# A nanobody series against a MarR family transcriptional regulator

The surface that this nanobody covered on its target, a MarR family transcriptional regulator, was assembled from loops, helices and a small piece of strand. Acidic and basic side chains lay there alongside aliphatic and aromatic ones.

Target sequence: MKELKIKRVYEAPALDDGVRILVDRLWPRGIKKEDAHIDFWDKEIAPSTELREWFGHKPELFEEFSKKYMQELKNHEDRLKEIKEMLKTKNVTLVYGAKDTKDNQAVVLKKVIDKI

Starting nanobody: EVQLVESGGGVVQPGGSLRLSCAASGFALSDSQNYWYRQAAGIERELIAAITVGGGKRYVDSVKGRFTISRDNSENTMYLQMNSLRAEDTGLYYCARLEFILSGSGRTSKYYESWGQGTLVTVSS

Computed backbone of the complex, before any changes:
């Protein structure tokens, strides 16, 4: 099993990032697509607009956000399994834009993929 | 039918140059993530260069500054320009593509990976 990583979109991309999947519903501010080196922009696996707006990146809401996002991810089981299958042969990096490196959707998504 | 056909391999002396080509059919290179891998005898296949749909290019450290990946969308062909070749660059070079396709409803995804058969590069004095 290859490595599943999390990386902020503003960090320098590396070849060992493997397949870089952007898991934001909106394109991150201040970075061009050429410079972000995103292999796949997976808007649909990102938190819904409603959940993202409710969360507002407030750390005190992160535990509840995680529970709600995990429920949304039940609708994407086939996509999660495809990412897991990809890890058999390739590194995968979940890329996100949020400033909070601990309390963000990519952290939750990694936990879900790791348990499959 | 999806096909990738590598060409341009050969025997070259250290310090020399080669340009590899990867001609694609059955899909548009501009719609996929494209890669060069190489494999030396007895070693696992190594990813060495990547070009994204958006044109972003990445390289393994051992080839940075010496190799350049590029893509000509009008000819549906990807290239690897290899300069300052070294003996350790000897190996079989493959092009590959990775494409993510959403199902008709957009509720499921599928990725597709395709490989060429490889072109041999030998760097020897």
């Amino acid at each position: 099993m290859k490595e599943l990583k999390i990386k902020r979109v503003y960090e320098a991309p590396a070849l060992d990032d493997g397949v870089r999947i952007l898991v934001d519903r909106l394109w991150p501010r201040g970075i061009k697509k050429e410079d972000a080196h995103i292999d796949f922009w997976d808007k649909e696996i990102a938190p819904s607009t409603e959940l993202r707006e409710w969360f507002g990146h407030k750390p005190e809401l992160f535990e509840e956000f995680s529970k709600k996002y995990m429920q949304e991810l039940k609708n994407h089981e086939d996509r999660l399994k495809e990412i897991k299958e990809m890890l058999k042969t390739k590194n995968v990096t979940l890329v996100y834009g949020a400033k909070d490196t601990k309390d963000n959707q990519a952290v939750v998504l990694k936990k879900v993929i790791d348990k499959i | 039918e999806v096909q990738l056909v590598e060409s341009g391999g050969g025997v070259v002396q250290p310090g020399g140059s080669l340009r590899l080509s990867c001609a694609a059919s059955g899909f548009a290179l501009s719609d996929s993530q494209n890669y060069w891998y190489r494999q030396a005898a007895g070693i696992e296949r190594e990813l060495i260069a990547a070009i994204t749909v958006g044109g972003g290019k990445r390289y393994v450290d051992s080839v940075k500054g010496r190799f350049t990946i590029s893509r000509d969308n009008s000819e549906n062909t990807m290239y690897l320009q290899m300069n300052s070749l070294r003996a350790e660059d000897t190996g079989l070079y493959y092009c590959a593509r990775l494409e993510f396709i959403l199902s008709g409803s957009g509720r499921t995804s599928k990725y597709y990976e395709s490989w060429g058969q490889g072109t041999l590069v030998t760097v020897s004095s």

All structures and outcomes were computed predictions, and binding was never measured. Residues are numbered sequentially along each chain, not by an antibody scheme. Each nanobody mutant was compared with the reference, the best design up to that point, and its substitutions were carried forward only where stated.

## 1. Y59V

Y59V, in CDR2, gave a predicted loss. Tyr59 had only grazed target Leu15, yet the valine mutant could not be placed with confidence. So marginal a contact did not explain the result.

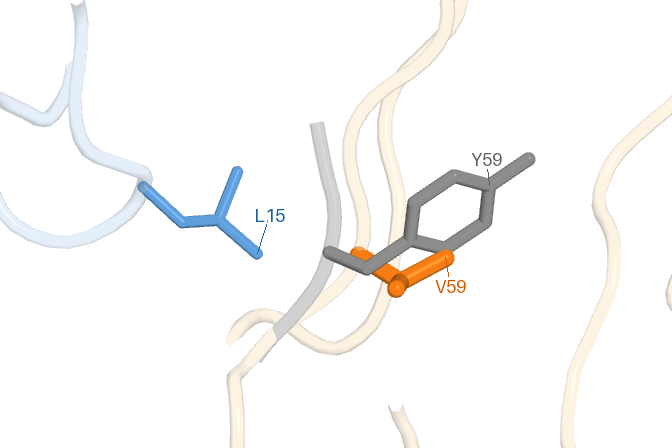
Y59V beside target Leu15, with the old side chain gray, the new one orange and target residues blue. In every panel, a dashed line is a polar contact in that particular model; the text counts only contacts that most of the models share.

## 2. Q33S

A large predicted gain followed Q33S in CDR1, and this mutant became the reference. Gln33 had rested against target Asp39 and hydrogen-bonded to its backbone. Serine bonded to the Asp39 side chain instead, and binder Thr52 gained contact with target Ile38. The shorter donor probably let the nanobody sit more snugly against this loop.

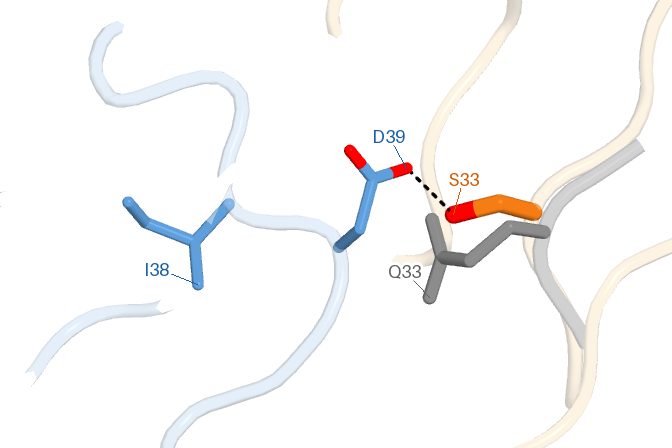
Q33S with target Ile38 and Asp39.

## 3. R58Q

The CDR2 substitution R58Q produced a predicted loss. Arg58 had formed a salt bridge with target Asp39 and hydrogen bonds to the backbone of Ala14 and Gly18, despite lying near the target's Arg20. Glutamine kept the packing against target Ala14, Leu15 and His37, but its bond to the Pro13 backbone apparently did not replace the arginine's polar network.

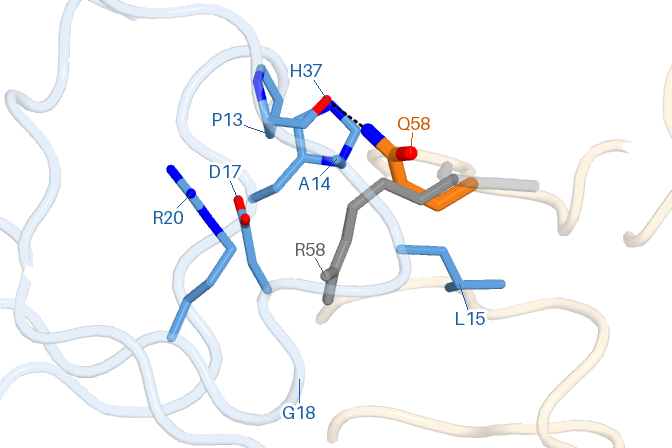
R58Q among target Pro13, Ala14, Leu15, Gly18 and His37.

## 4. R58L/R107L/Y111R

Together, R58L/R107L/Y111R brought a predicted loss. Leu58 lay against target Pro13, Leu15 and His37 without arginine's polar bonds. In CDR3, Leu107 gave up a faint contact with target Arg79, and Arg111 lost the tyrosine's hold on target Glu82 and Met86. The cost could not be assigned to one substitution.

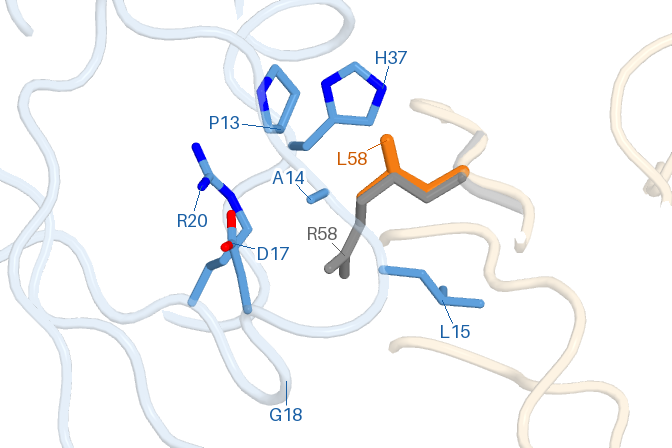
R58L near target Pro13, Leu15 and His37.

## 5. G56K/F100K/S109V

The predicted loss for G56K/F100K/S109V was large, and no reliable binding mode emerged. Gly56 and Ser109 had been peripheral, whereas Phe100 in CDR3 had nestled against target Val19, Asp39, Phe40 and Met86. A charge in that mostly nonpolar patch was a plausible cause, though it was not tested alone.

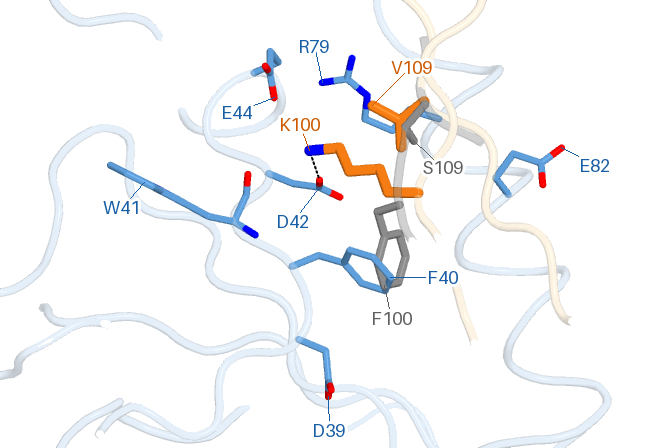
F100K and S109V with target Asp39, Phe40, Arg79 and Glu82.

## 6. G56E/R58Q/T108R

G56E/R58Q/T108R led to a large predicted loss and left the nanobody's placement uncertain. Gly56 had skirted target Glu34 and His37, and Thr108 had leaned on target Asp78. R58Q alone had cost less, suggesting added harm from the other substitutions, perhaps repulsion between the new Glu56 and target Glu34.

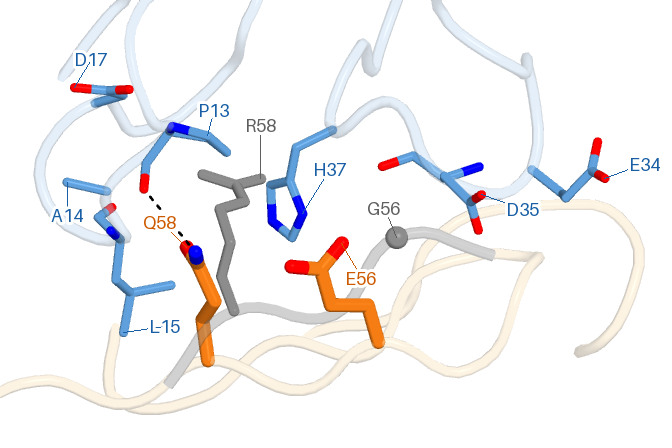
R58Q and G56E with target Leu15, Glu34 and His37.

## 7. A50V/G55E/S109T

A50V/G55E/S109T left the prediction essentially unchanged. In CDR2, Val50 and Glu55 remained at the fringe of target Leu15 and Glu34, respectively. Thr109 turned the serine's faint contacts into packing against target Phe40 and a hydrogen bond to Arg79, while binder Lys110 gained a salt bridge with target Glu82. These additions yielded no net benefit.

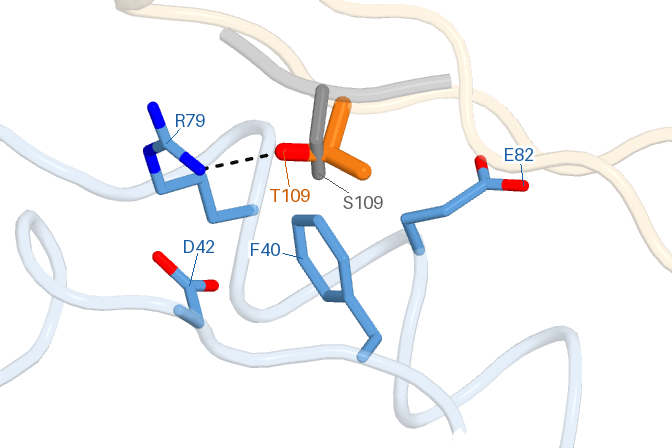
S109T beside target Phe40, Arg79 and Glu82.

## 8. G56L/F100D/L102Q

With G56L/F100D/L102Q came a large predicted loss, and the complex could not be modelled confidently. Gly56 and Leu102 had made only glancing contacts, so suspicion fell on replacing the Phe100 ring with a carboxylate near target Val19, Asp39 and Met86. Both charge signs at binder position 100 had now accompanied large losses, though always with other substitutions.

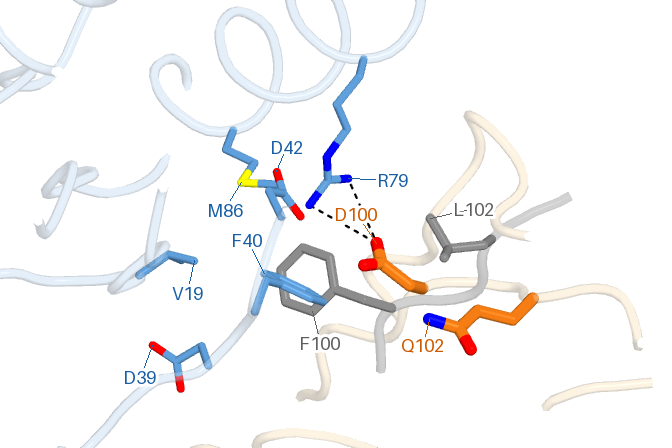
F100D and L102Q with target Val19, Asp39, Phe40, Arg79 and Met86.

## 9. L98Q

The single CDR3 substitution L98Q caused a large predicted loss. Leucine had touched both Val19, on the target's strand, and target Lys90; glutamine retained only Lys90. A polar amide was presumably a poor partner for the valine's hydrocarbon side chain.

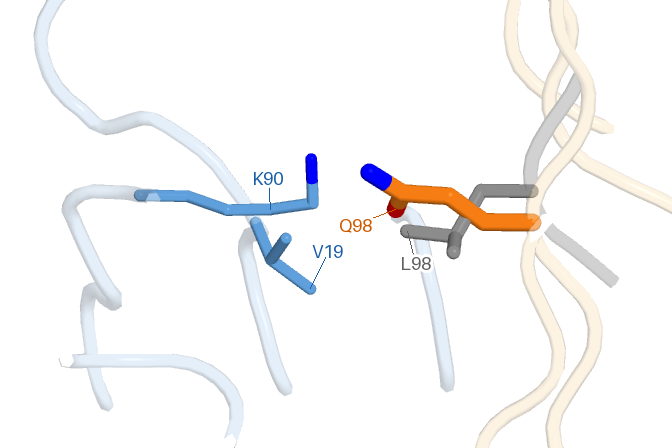
L98Q with target Val19 and Lys90.

## 10. Y111W

Y111W earned a predicted gain and joined Q33S in the reference. Tyr111 had lain against target Glu82 and Met86, bonding to Glu82 through its own backbone. Tryptophan kept that packing, bonded to the Glu82 backbone and reached target Lys90. The broader indole seemed to cover this helical surface more fully.

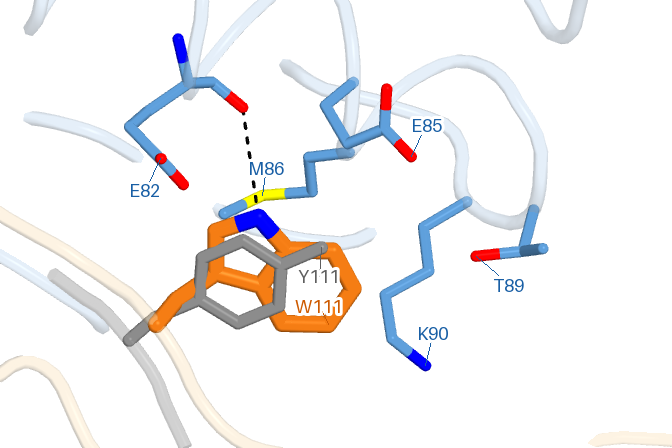
Y111W against target Glu82, Met86 and Lys90.

## 11. W111K

A large predicted loss resulted from W111K. Lysine kept none of the indole's contacts with target Glu82, Met86 and Lys90, and the nanobody shifted on the target. Despite the acidic residues nearby, a flexible cation appeared unable to stand in for a broad ring.

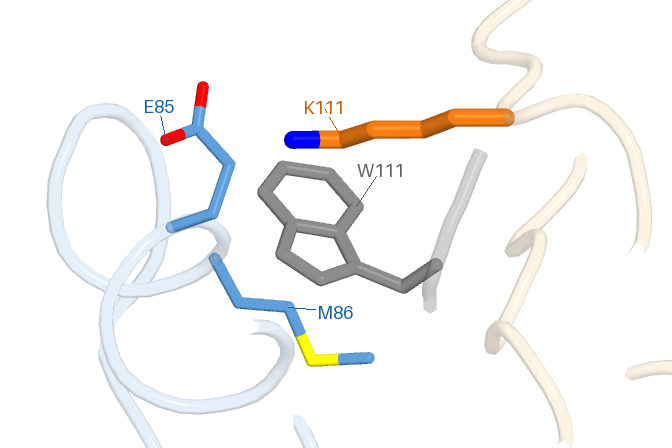
W111K near target Glu85 and Met86, with the old binder laid onto the new pose.

## 12. S33N/T108H/W111F

The S33N/T108H/W111F mutant showed a large predicted loss. Asn33 bonded to the backbone of target Asp39 instead of its side chain, much as glutamine had. His108 lost the threonine's contact with target Asp78. Phe111 packed against target Phe40, Glu82 and Met86 but missed Lys90. Any of the three could have contributed.

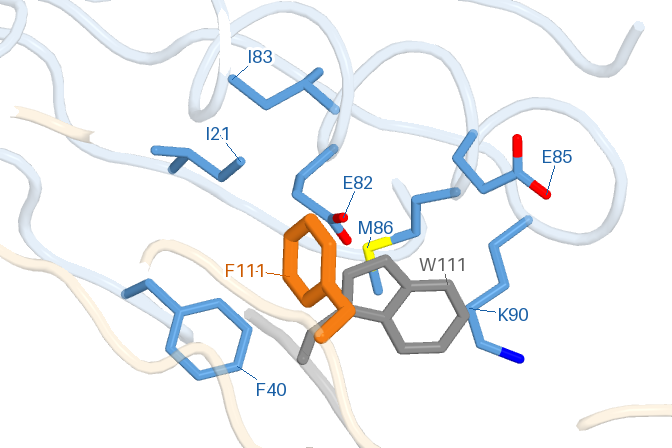
W111F with target Phe40, Glu82, Met86 and Lys90.

## 13. L102K

Neither gain nor loss was predicted for L102K in CDR3. Leucine had only brushed target Phe40 and Arg79. Lysine put a like charge near Arg79, while binder Ser109 gained a hydrogen bond to that arginine. The effects may have cancelled, or both may have been small.

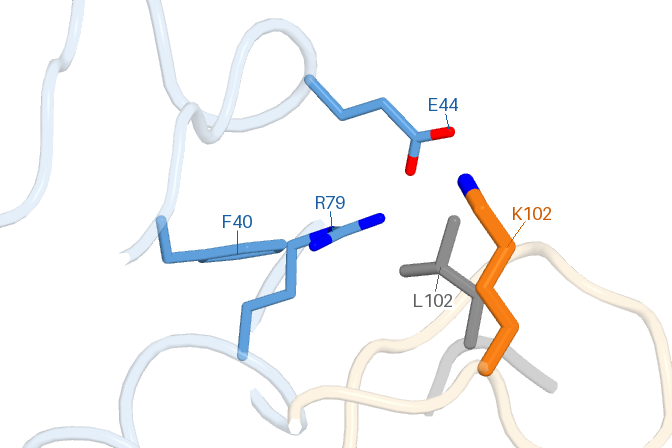
L102K near target Phe40, Glu44 and Arg79.

## 14. L102Y

L102Y was predicted to be about level with the reference. Tyrosine settled against target Phe40 and Arg79, which leucine had scarcely reached. With aliphatic, basic and aromatic residues faring alike, this binder position appeared permissive.

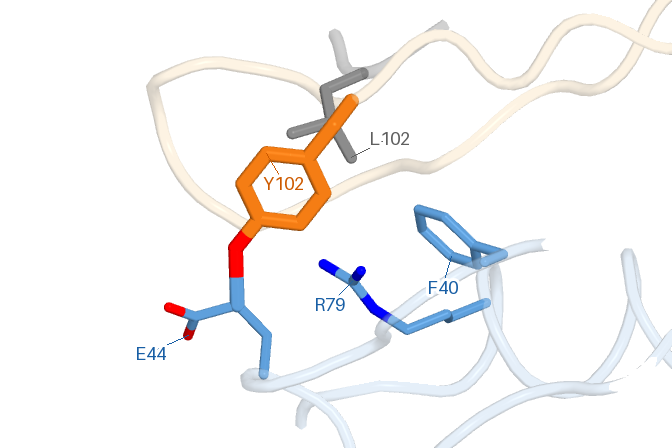
L102Y near target Phe40, Glu44 and Arg79.

## 15. Y35S

The prediction hardly moved with Y35S in CDR1. Serine lost the tyrosine's hydrogen bond to target Asp39, and binder Trp111 lost contact with target Lys90. The bond seemed dispensable, perhaps because binder Ser33 and Arg58 also engaged Asp39.

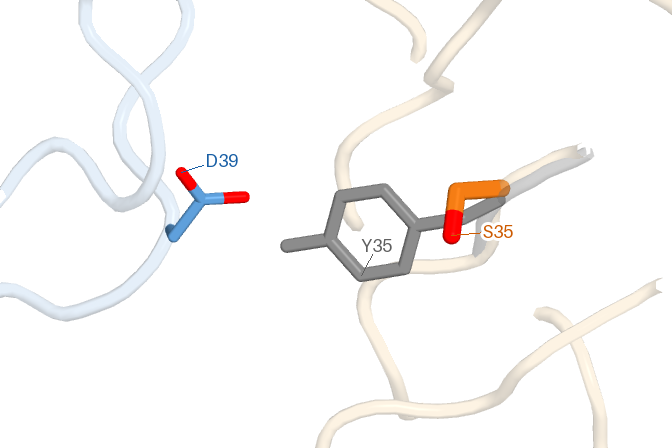
Y35S beside target Asp39.

## 16. W111I

W111I incurred a predicted loss. Isoleucine still met target Glu82 and Met86 but fell short of Lys90, and binder Phe100 lost its contact with Met86. A smaller nonpolar side chain apparently did part of the indole's work, consistent with a milder loss than lysine had caused.

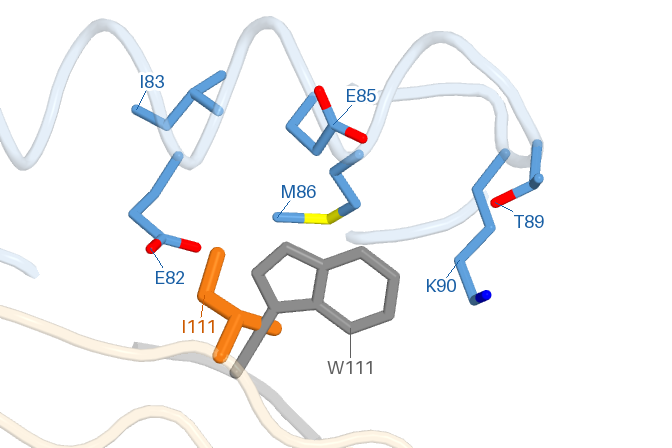
W111I with target Glu82, Met86 and Lys90.

## 17. R58N/S109L/K110R

R58N/S109L/K110R delivered a predicted gain, and all three substitutions entered the reference. Asn58 gave up arginine's polar network, bonding to the backbone of target Pro13 and staying against Leu15. In CDR3, two marginal positions became engaged: Leu109 packed against target Phe40 and Arg79, and Arg110 formed a salt bridge with target Glu82. Binder Leu102 also closed on Phe40, although Trp111 no longer reached target Lys90. Given the loss with R58Q, the CDR3 contacts may have outweighed a cost at position 58, but no mutant separated these effects.

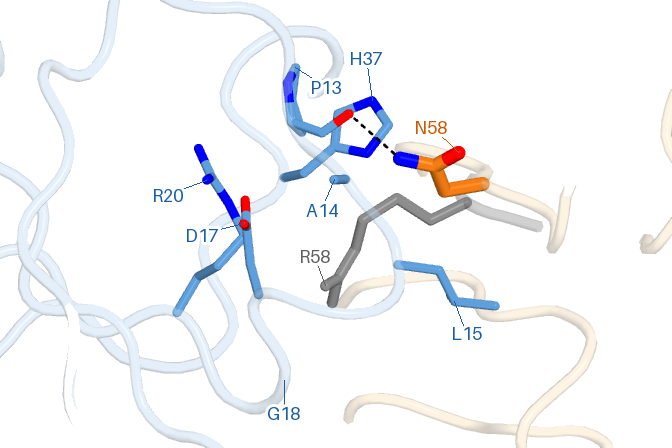
R58N among target Pro13, Ala14, Leu15, Gly18 and His37.

## 18. G54H/G56Y/G106Y

For G54H/G56Y/G106Y, a large loss was predicted. His54 lay against target Lys33 and Glu34, and Tyr56 against target His37, where the glycines had made little contact. Tyr106 kept the bond from its backbone to target Arg79. Elsewhere, however, binder Tyr35, Asn58 and Arg110 lost their polar links to target Asp39, Pro13 and Glu82, respectively. Bulky rings in place of glycines may have strained the loops or hindered their approach.

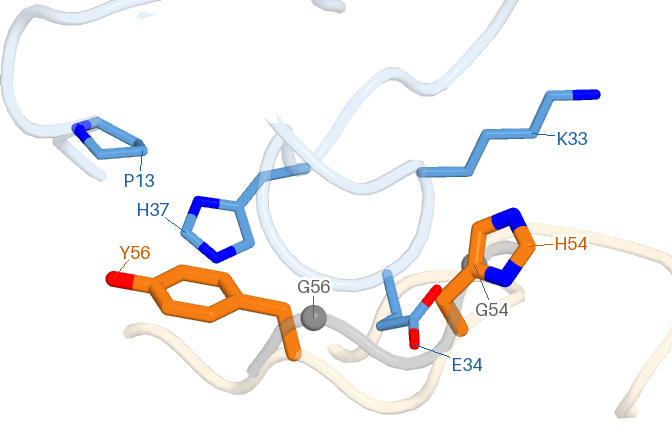
G54H and G56Y with target Pro13, Lys33, Glu34 and His37.

## The final design and the target's preferences

The best design was mutant 17, which carried Q33S/R58N/S109L/K110R/Y111W relative to the start. It represented a large predicted gain overall, and its interface was modelled with confidence.

Final nanobody: EVQLVESGGGVVQPGGSLRLSCAASGFALSDSSNYWYRQAAGIERELIAAITVGGGKNYVDSVKGRFTISRDNSENTMYLQMNSLRAEDTGLYYCARLEFILSGSGRTLRWYESWGQGTLVTVSS

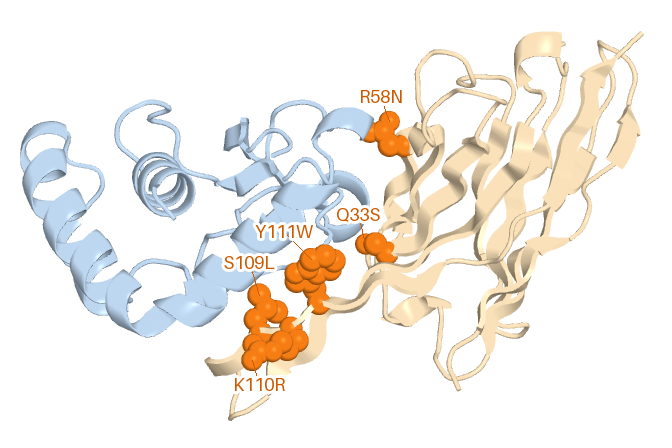
The final complex, with the target pale blue, the binder pale orange and side chains that differ from the start as orange spheres.

The predictions favored a nonpolar CDR3 surface over target Val19, Phe40 and Met86. On the binder, this meant leucine at 98, tryptophan at 111 and, on evidence from combined substitutions, phenylalanine at 100. They also favored a small hydroxyl side chain at binder position 33 to bond with target Asp39.

At binder position 58, arginine was preferred to glutamine, while asparagine was accommodated alongside Leu109, which covered target Phe40, and Arg110, which paired with target Glu82. Binder positions 35 and 102 tolerated the replacements tried.

The predictions argued against polar or charged side chains at binder positions 98 and 100, a cation at 111, valine in place of Tyr59, and bulky replacement of several loop glycines at once. Extra contacts at the rim did not reliably help, and the favored designs kept both the nonpolar core and the serine's bond to target Asp39.